# Designing a minibinder against a Bacillota acetyltransferase

This site on a Bacillota acetyltransferase posed a mixed chemical problem: a binder had to cover a tryptophan and a patch of aliphatic side chains while accommodating polar backbone groups and a charged rim. Every structure and binding outcome here is a prediction, with no experimental measurement behind it.

Target sequence: MTDLLNKLQSQKEILPGDALLEEIHRIKHQNEVLISELNTGFKTEKKVRGLIAQITGQPIDPSVSISLPFQTDFGHHIHFGKDIFINKEAFFVDLGGITIEDKVMIGPRVMLVTVNHMLEPKKRRGMEFKPILIKKNAWLGAGVTVLPGVTIGENAVIAANSTVTKNVPANTIVAGTPARVIREIENEVG

Starting binder: SKSSGGSPKEQEEFLEFVKAMLAQAGYMNEPEFELLLKLARQSGNKEAIRLVEEAREEFRRRQQ

Modelled complex:
Amino acid sequence: MTDLLNKLQSQKEILPGDALLEEIHRIKHQNEVLISELNTGFKTEKKVRGLIAQITGQPIDPSVSISLPFQTDFGHHIHFGKDIFINKEAFFVDLGGITIEDKVMIGPRVMLVTVNHMLEPKKRRGMEFKPILIKKNAWLGAGVTVLPGVTIGENAVIAANSTVTKNVPANTIVAGTPARVIREIENEVG
Amino acid sequence: SKSSGGSPKEQEEFLEFVKAMLAQAGYMNEPEFELLLKLARQSGNKEAIRLVEEAREEFRRRQQ
Repeated sequence: MTDLLNKLQSQKEILPGDALLEEIHRIKHQNEVLISELNTGFKTEKKVRGLIAQITGQPIDPSVSISLPFQTDFGHHIHFGKDIFINKEAFFVDLGGITIEDKVMIGPRVMLVTVNHMLEPKKRRGMEFKPILIKKNAWLGAGVTVLPGVTIGENAVIAANSTVTKNVPANTIVAGTPARVIREIENEVG
Repeated sequence: SKSSGGSPKEQEEFLEFVKAMLAQAGYMNEPEFELLLKLARQSGNKEAIRLVEEAREEFRRRQQ
């Protein structure tokens, strides 16, 4: 799993027929079973964290709260910090790597996408991968989409329904499609 | 640094940001309201403050 992530990030693209596709599809298939179990029937928060730990291959801190349904395309390339809240209907396309640091709040229907298809028409069926990093204490509003390779800075706030195409500086509010800075956030008593 | 005010355009953009966030008010939790209210107060936008206060009060009524 770790070796696969490194290969994807260094290789930058995968074309049809690439040997890595067999491994990717095998792992996605195994994950589909866990995702189905996660999103079916009532579950306690402890059970939810247990299933998410299996999906990610890593323990999940008891302070992490994830509302269901929760979707992931791959599962194994997600890292969670502590004190995280994720609202309903989040969808992580995590093949390219997703890191969510401490105290992040994620609104409902947020989509984090680390995979894109190629812009060049002759390569369109290929894929490229870039990681997403959401730094400490960021807040993503409902329906936000974050595109591949974006870092969201510490304490940043992403307005609802924004599409984030570029890195977001720490301590800013961004909004729009594409998102842009509309205000700086003060860290001092004001 | 300046902590409030801004041009009419900046105030309009901030109010639209607040309205967009409050569209999800039914799903927001207390920390989210606290942060949004703090941002609104820092902006000095009285309409934004009023909207967030009203939404937070409605949220609290639903918790009782």

The binder had three helices and 64 residues, so every residue numbered above 64 belongs to the target. In the starting model, binder F17 lay against target V157, A159, I173 and I182, while binder M21, M28, E32, L35 and L36 surrounded target W139. A script chose the substitutions, and each mutant was compared with its parent, the best design up to that point.

## Mutant 1

With Q11V, F14N and Y27F, the modelled interaction got weaker. N14 hydrogen-bonded to target R183 where F14 had packed against it, and V11 lost a glancing contact with the same arginine. F27 kept the backbone hydrogen bond to N87 and the packing on P108, while L39 gained contacts with V157 and R183. Losing the aromatic surface at position 14 seemed the likeliest cost, although it was not tested alone.

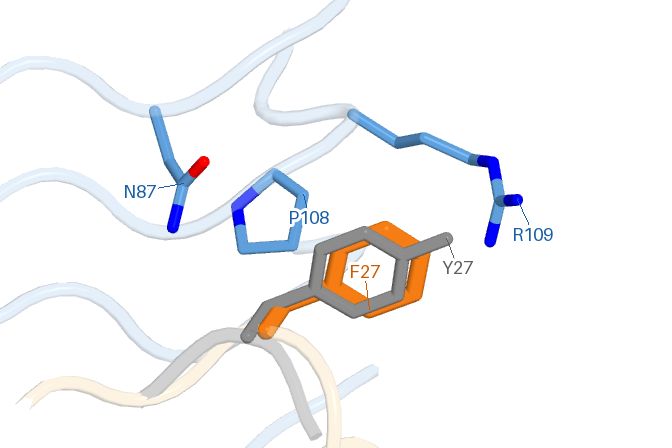
Y27F beside target N87, P108 and R109, with the old side chain gray, the new one orange and target residues blue. Dashes in these pictures mark polar contacts in a single prediction; a bond that most other predictions lack is treated as absent in the text.

## Mutant 2

S1Y, F14E, Q42K and S43E had a strongly negative predicted effect. The binder could no longer be placed reliably. In the parent, F14 had rested on target R183, Q42 and S43 had only grazed the rim, and S1 had no stable contact. Glutamates near an arginine might look attractive, but they probably could not replace the packing of a phenyl ring.

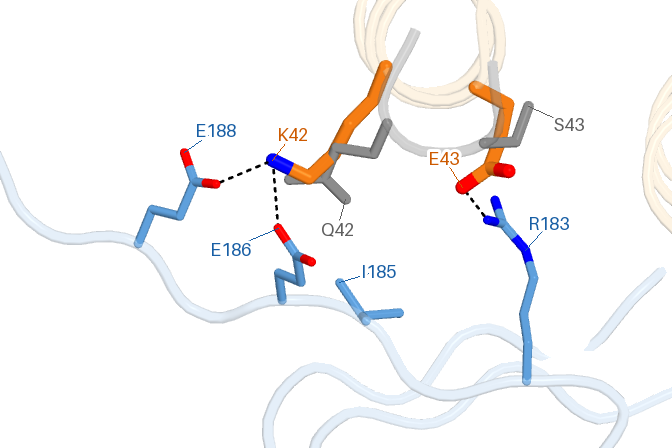
Q42K and S43E with target R183, I185, E186 and E188.

## Mutant 3

Predicted affinity decreased sharply with Q11Y, F17G, L39Y and Q42A. No dependable binding mode emerged. F17 had covered the target's aliphatic patch, and L39 had touched I173 and I185. Glycine removes the side chain and tends to destabilize helices, while tyrosine needs more room than leucine, so either substitution could have disrupted this hydrophobic center.

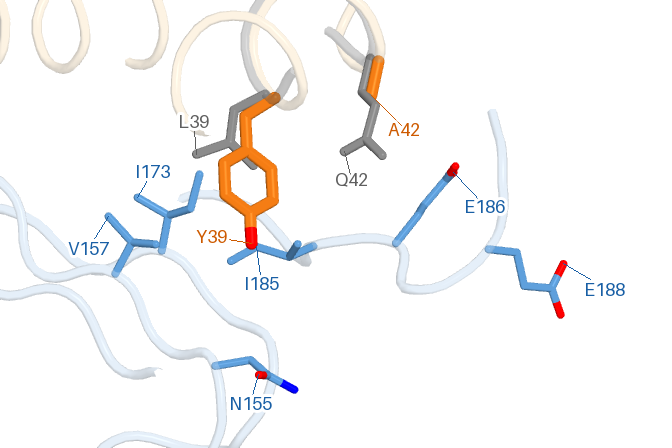
L39Y and Q42A near target V157, I173, I185 and E186, with the mutant superimposed on the parent's pose.

## Mutant 4

A20G, E32Q and L35D weakened the modelled interaction. Q32 still packed against target M105 and W139 but lost glutamate's hydrogen bond to the tryptophan. D35 stayed against W139, putting a charge where leucine had offered a nonpolar surface, and G20 brushed A160 as alanine had. A poorer environment for the indole was a plausible cause, perhaps compounded by a less stable helix.

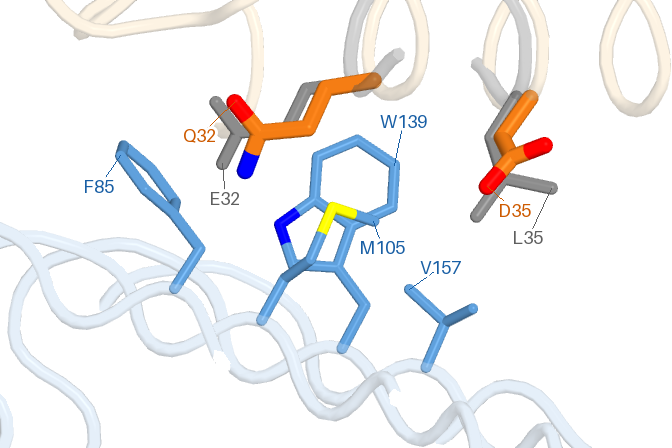
E32Q and L35D with target F85, M105, W139 and V157.

## Mutant 5

G6D, S43A and E57A strengthened the modelled interaction, and this mutant became the parent. Where G6 had made no lasting contact, D6 formed a salt bridge with target R183. A43 skimmed that arginine as serine had, and position 57 stayed off the interface. The charge pair may have helped, as may alanine's preference for helices.

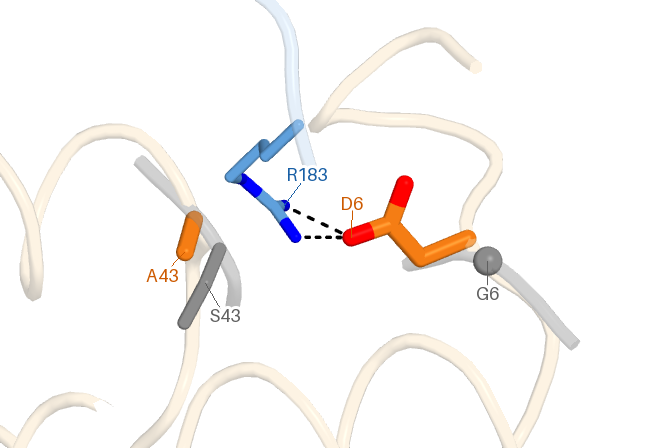
G6D and S43A beside target R183.

## Mutant 6

The predicted effect of K9E, M21Q, E32M and Q42E was strongly negative. E42 gave up a hydrogen bond to the backbone of target E186 and brought a like charge close to that residue. M32 added packing on F85 but lost the hydrogen bond to W139. Q21 traded packing on G141 and A160 for a hydrogen bond to the A160 backbone, and position 9 remained unengaged. Charge repulsion and the lost hydrogen bonds were reasonable suspects.

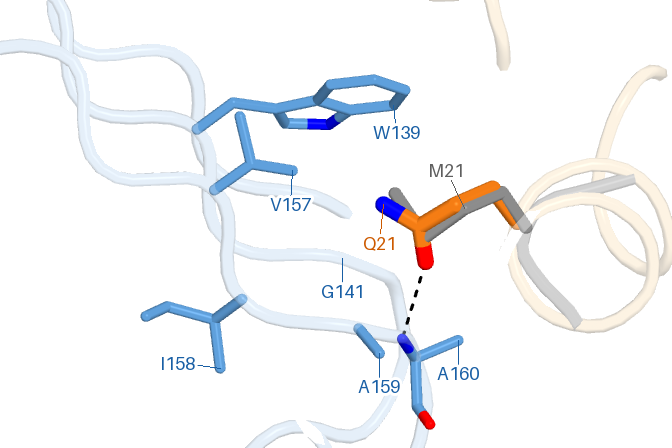
M21Q among target W139, G141, A159 and A160.

## Mutant 7

E13Q, F14V and E32D made the modelled interaction much weaker. The binder's position became uncertain, leaving only the old contacts as evidence. E13 had formed a salt bridge with target R180, F14 had covered I173 and R183, and E32 had hydrogen-bonded to W139. Removing a charge, shrinking a hydrophobe and shortening an acid may have undermined these together.

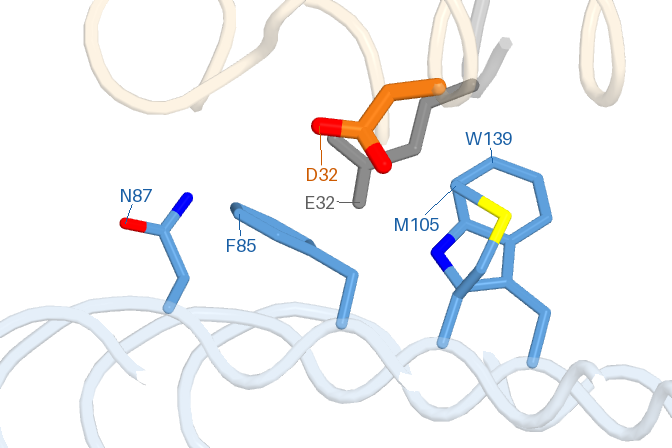
E32D with target F85, N87, M105 and W139.

## Mutant 8

Predicted affinity increased with S4P, E10K and Q24S, and all three were carried forward. The contacts did not explain the gain. P4 stayed free of the target, K10 only grazed R183 as glutamate had, and S24 lightly touched P108 and A142 where glutamine had packed on A142. Helix 1 therefore tolerated a smaller side chain at position 24.

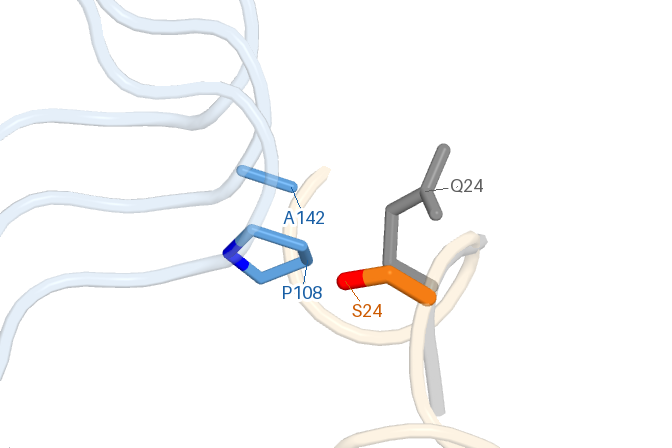
Q24S next to target P108 and A142.

## Mutant 9

K2V, M28A and E32V brought a large decrease in predicted affinity. A28 no longer reached target W139, and V32 kept that contact but lost M105. Binder E13 also came away from I182. The previously unengaged position 2 now packed on R183, but this apparently could not offset the thinner coverage around the tryptophan.

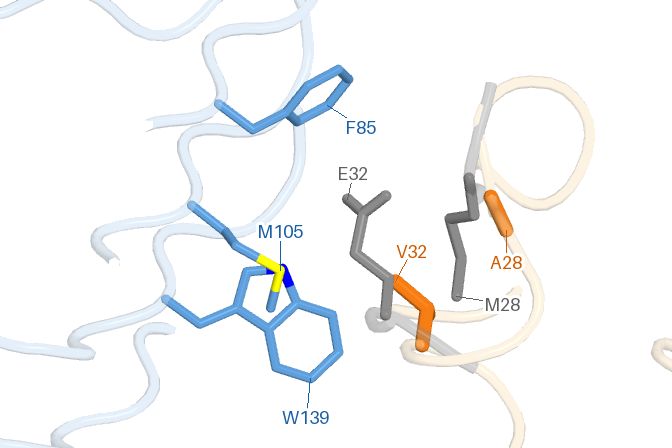
E32V and M28A with target F85, M105 and W139.

## Mutant 10

K2Y, S24Y and Y27H left predicted affinity about the same, so the parent was retained. Y24 reached much further than serine, packing on target A142, A160 and N161 and hydrogen-bonding to N161. H27 preserved the contacts with N87 and P108, Y2 found no partner, and binder N29 gained packing on F85. Extra contact along this edge brought no net benefit.

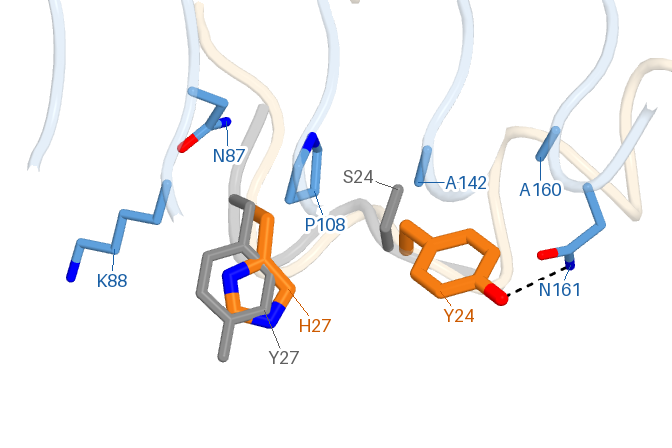
S24Y and Y27H near target N87, P108, A142, A160 and N161.

## Mutant 11

M21Q, A48G, V52T and R56F had a positive predicted effect, giving a new parent. Q21 kept methionine's packing on target W139 and A159 and exchanged that on G141 and A160 for a hydrogen bond to the A160 backbone. Glutamine plausibly suited this spot by combining similar reach with a polar tip.

The helix 3 substitutions made no stable target contacts, yet binder N29, L39 and A43 gained packing on F85, V157 and R183, respectively, perhaps through a small shift in the bundle. M21Q had also appeared in the much weaker mutant 6, so the accompanying substitutions mattered and it could not take sole credit.

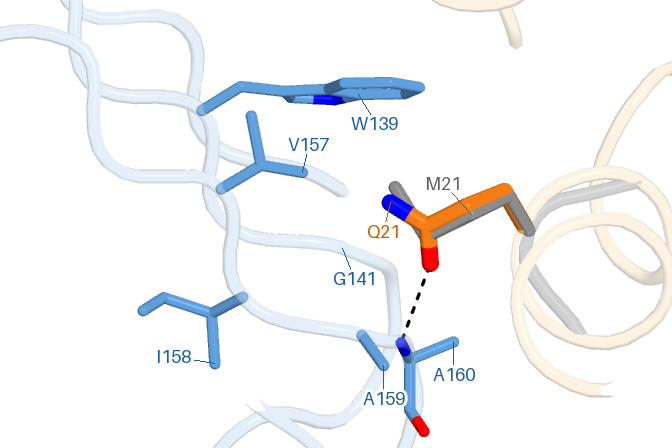
M21Q with target W139, G141, V157, A159 and A160.

## Mutant 12

The predicted effect of D6A, S24V and N29V was roughly neutral, and none was kept. A6 lost the salt bridge to target R183, V24 packed more fully than serine on P108 and A142, and V29 stayed on F85. Elsewhere, P31 gained contact with M105 and Q42 with R183, while Y27 left P108. Either the salt bridge was dispensable or the new contacts compensated for it.

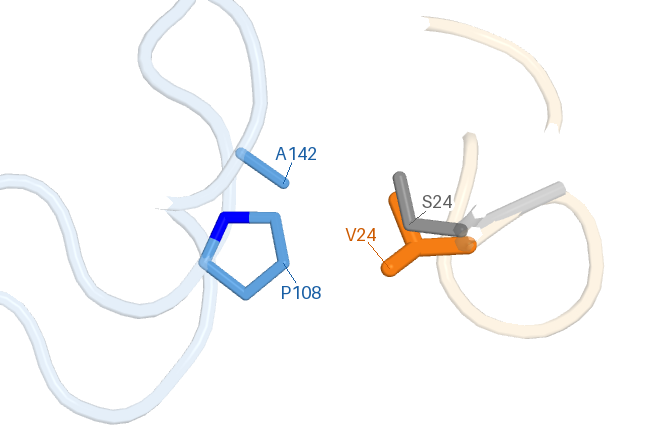
S24V beside target P108 and A142.

## Mutant 13

After G26A, R62A and Q64S, the modelled interaction was essentially unchanged, and the parent stayed. None of these positions engaged the target consistently before or after, which fitted the neutral result.

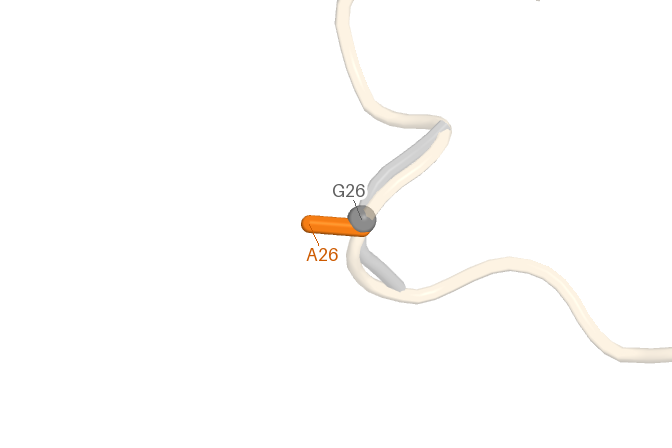
G26A, with no target residue near enough to be drawn.

## Mutant 14

With Y27A, M28F, L39I and A43Q, the modelled interaction got far weaker. A27 kept its backbone hydrogen bond to target N87 but lost the ring's packing on P108. L39 had sat against V157 and I185, whereas the beta-branched I39 only brushed V157, I173 and V189. F28 still met W139, but the N29 contact with F85 and the E32 hydrogen bond to W139 disappeared.

New hydrogen bonds formed from Q43 to R183 and the E184 backbone, and from the K10 backbone to R183. These polar gains at the rim apparently counted for less than the lost packing.

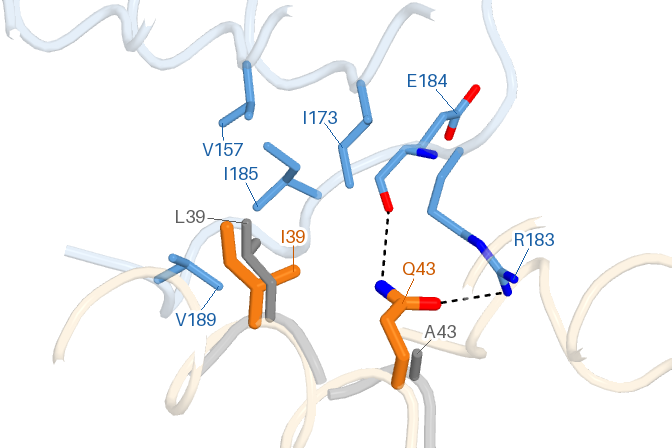
L39I and A43Q with target V157, I173, R183, E184 and I185.

## Mutant 15

Predicted affinity fell steeply with E13I, F14L and Q21N. The model gave no trustworthy arrangement of the complex. E13 had packed on target I182, F14 on I173 and R183, and Q21 had reached the A160 backbone. Asparagine may have been too short for that hydrogen bond, and leucine may have been a poor stand-in for a flat ring.

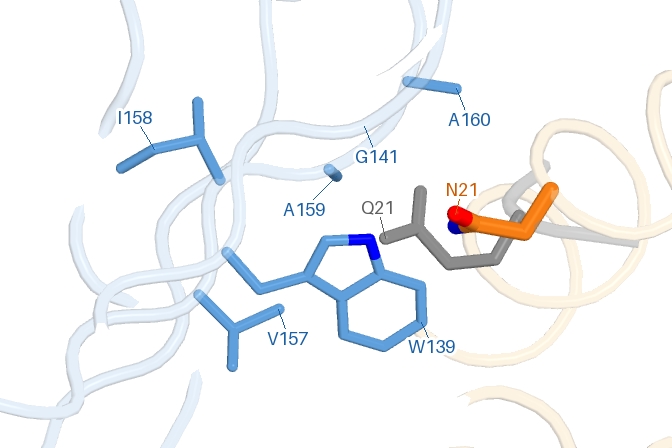
Q21N among target W139, G141, A159 and A160.

## Mutant 16

For E13S, F17L, Q21R and Q42R, the predicted effect was large and negative. Again the binding mode was unresolved. L17 offered less surface to the aliphatic patch, and R21 put a bulky cation where glutamine had fitted between target W139 and A160. Either could have been responsible, as could disturbing the packing of E13 on I182 or Q42 on E186.

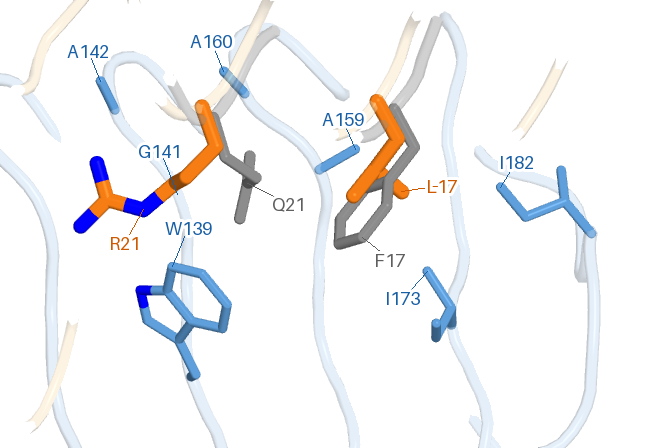
Q21R and F17L with target W139, A159, A160, I173 and I182.

## The final design

Mutant 11 was the best overall, with a modelled interaction far stronger than that of the starting binder and a confidently predicted interface. It carried S4P, G6D, E10K, M21Q, Q24S, S43A, A48G, V52T, R56F and E57A.

Final sequence: SKSPGDSPKKQEEFLEFVKAQLASAGYMNEPEFELLLKLARQAGNKEGIRLTEEAFAEFRRRQQ

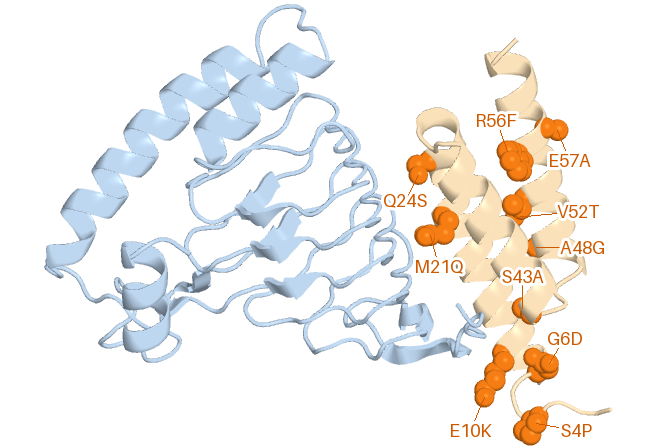
The final complex, with the target pale blue, the binder pale orange and side chains that differ from the start as orange spheres.

## What this target wants

The predictions favored aromatic side chains at binder positions 17 and 14, with F17 over target V157, A159, I173 and I182, and F14 against I173 and R183. Leucine at 39 extended this packing to I185. Around target W139, they favored nonpolar M28, L35 and L36, a glutamate at 32 able to reach the indole, and glutamine or methionine at 21. A ring at 27 could cover P108, while position 24 accepted varied sizes. An acid at 6 paired with R183 but appeared optional.

Since substitutions always came in groups, these preferences remain inferences. The predictions argued against replacing either central phenylalanine or E32, shortening the side chains around W139, placing an acid beside target E186, and trading hydrophobic packing for hydrogen bonds at the rim.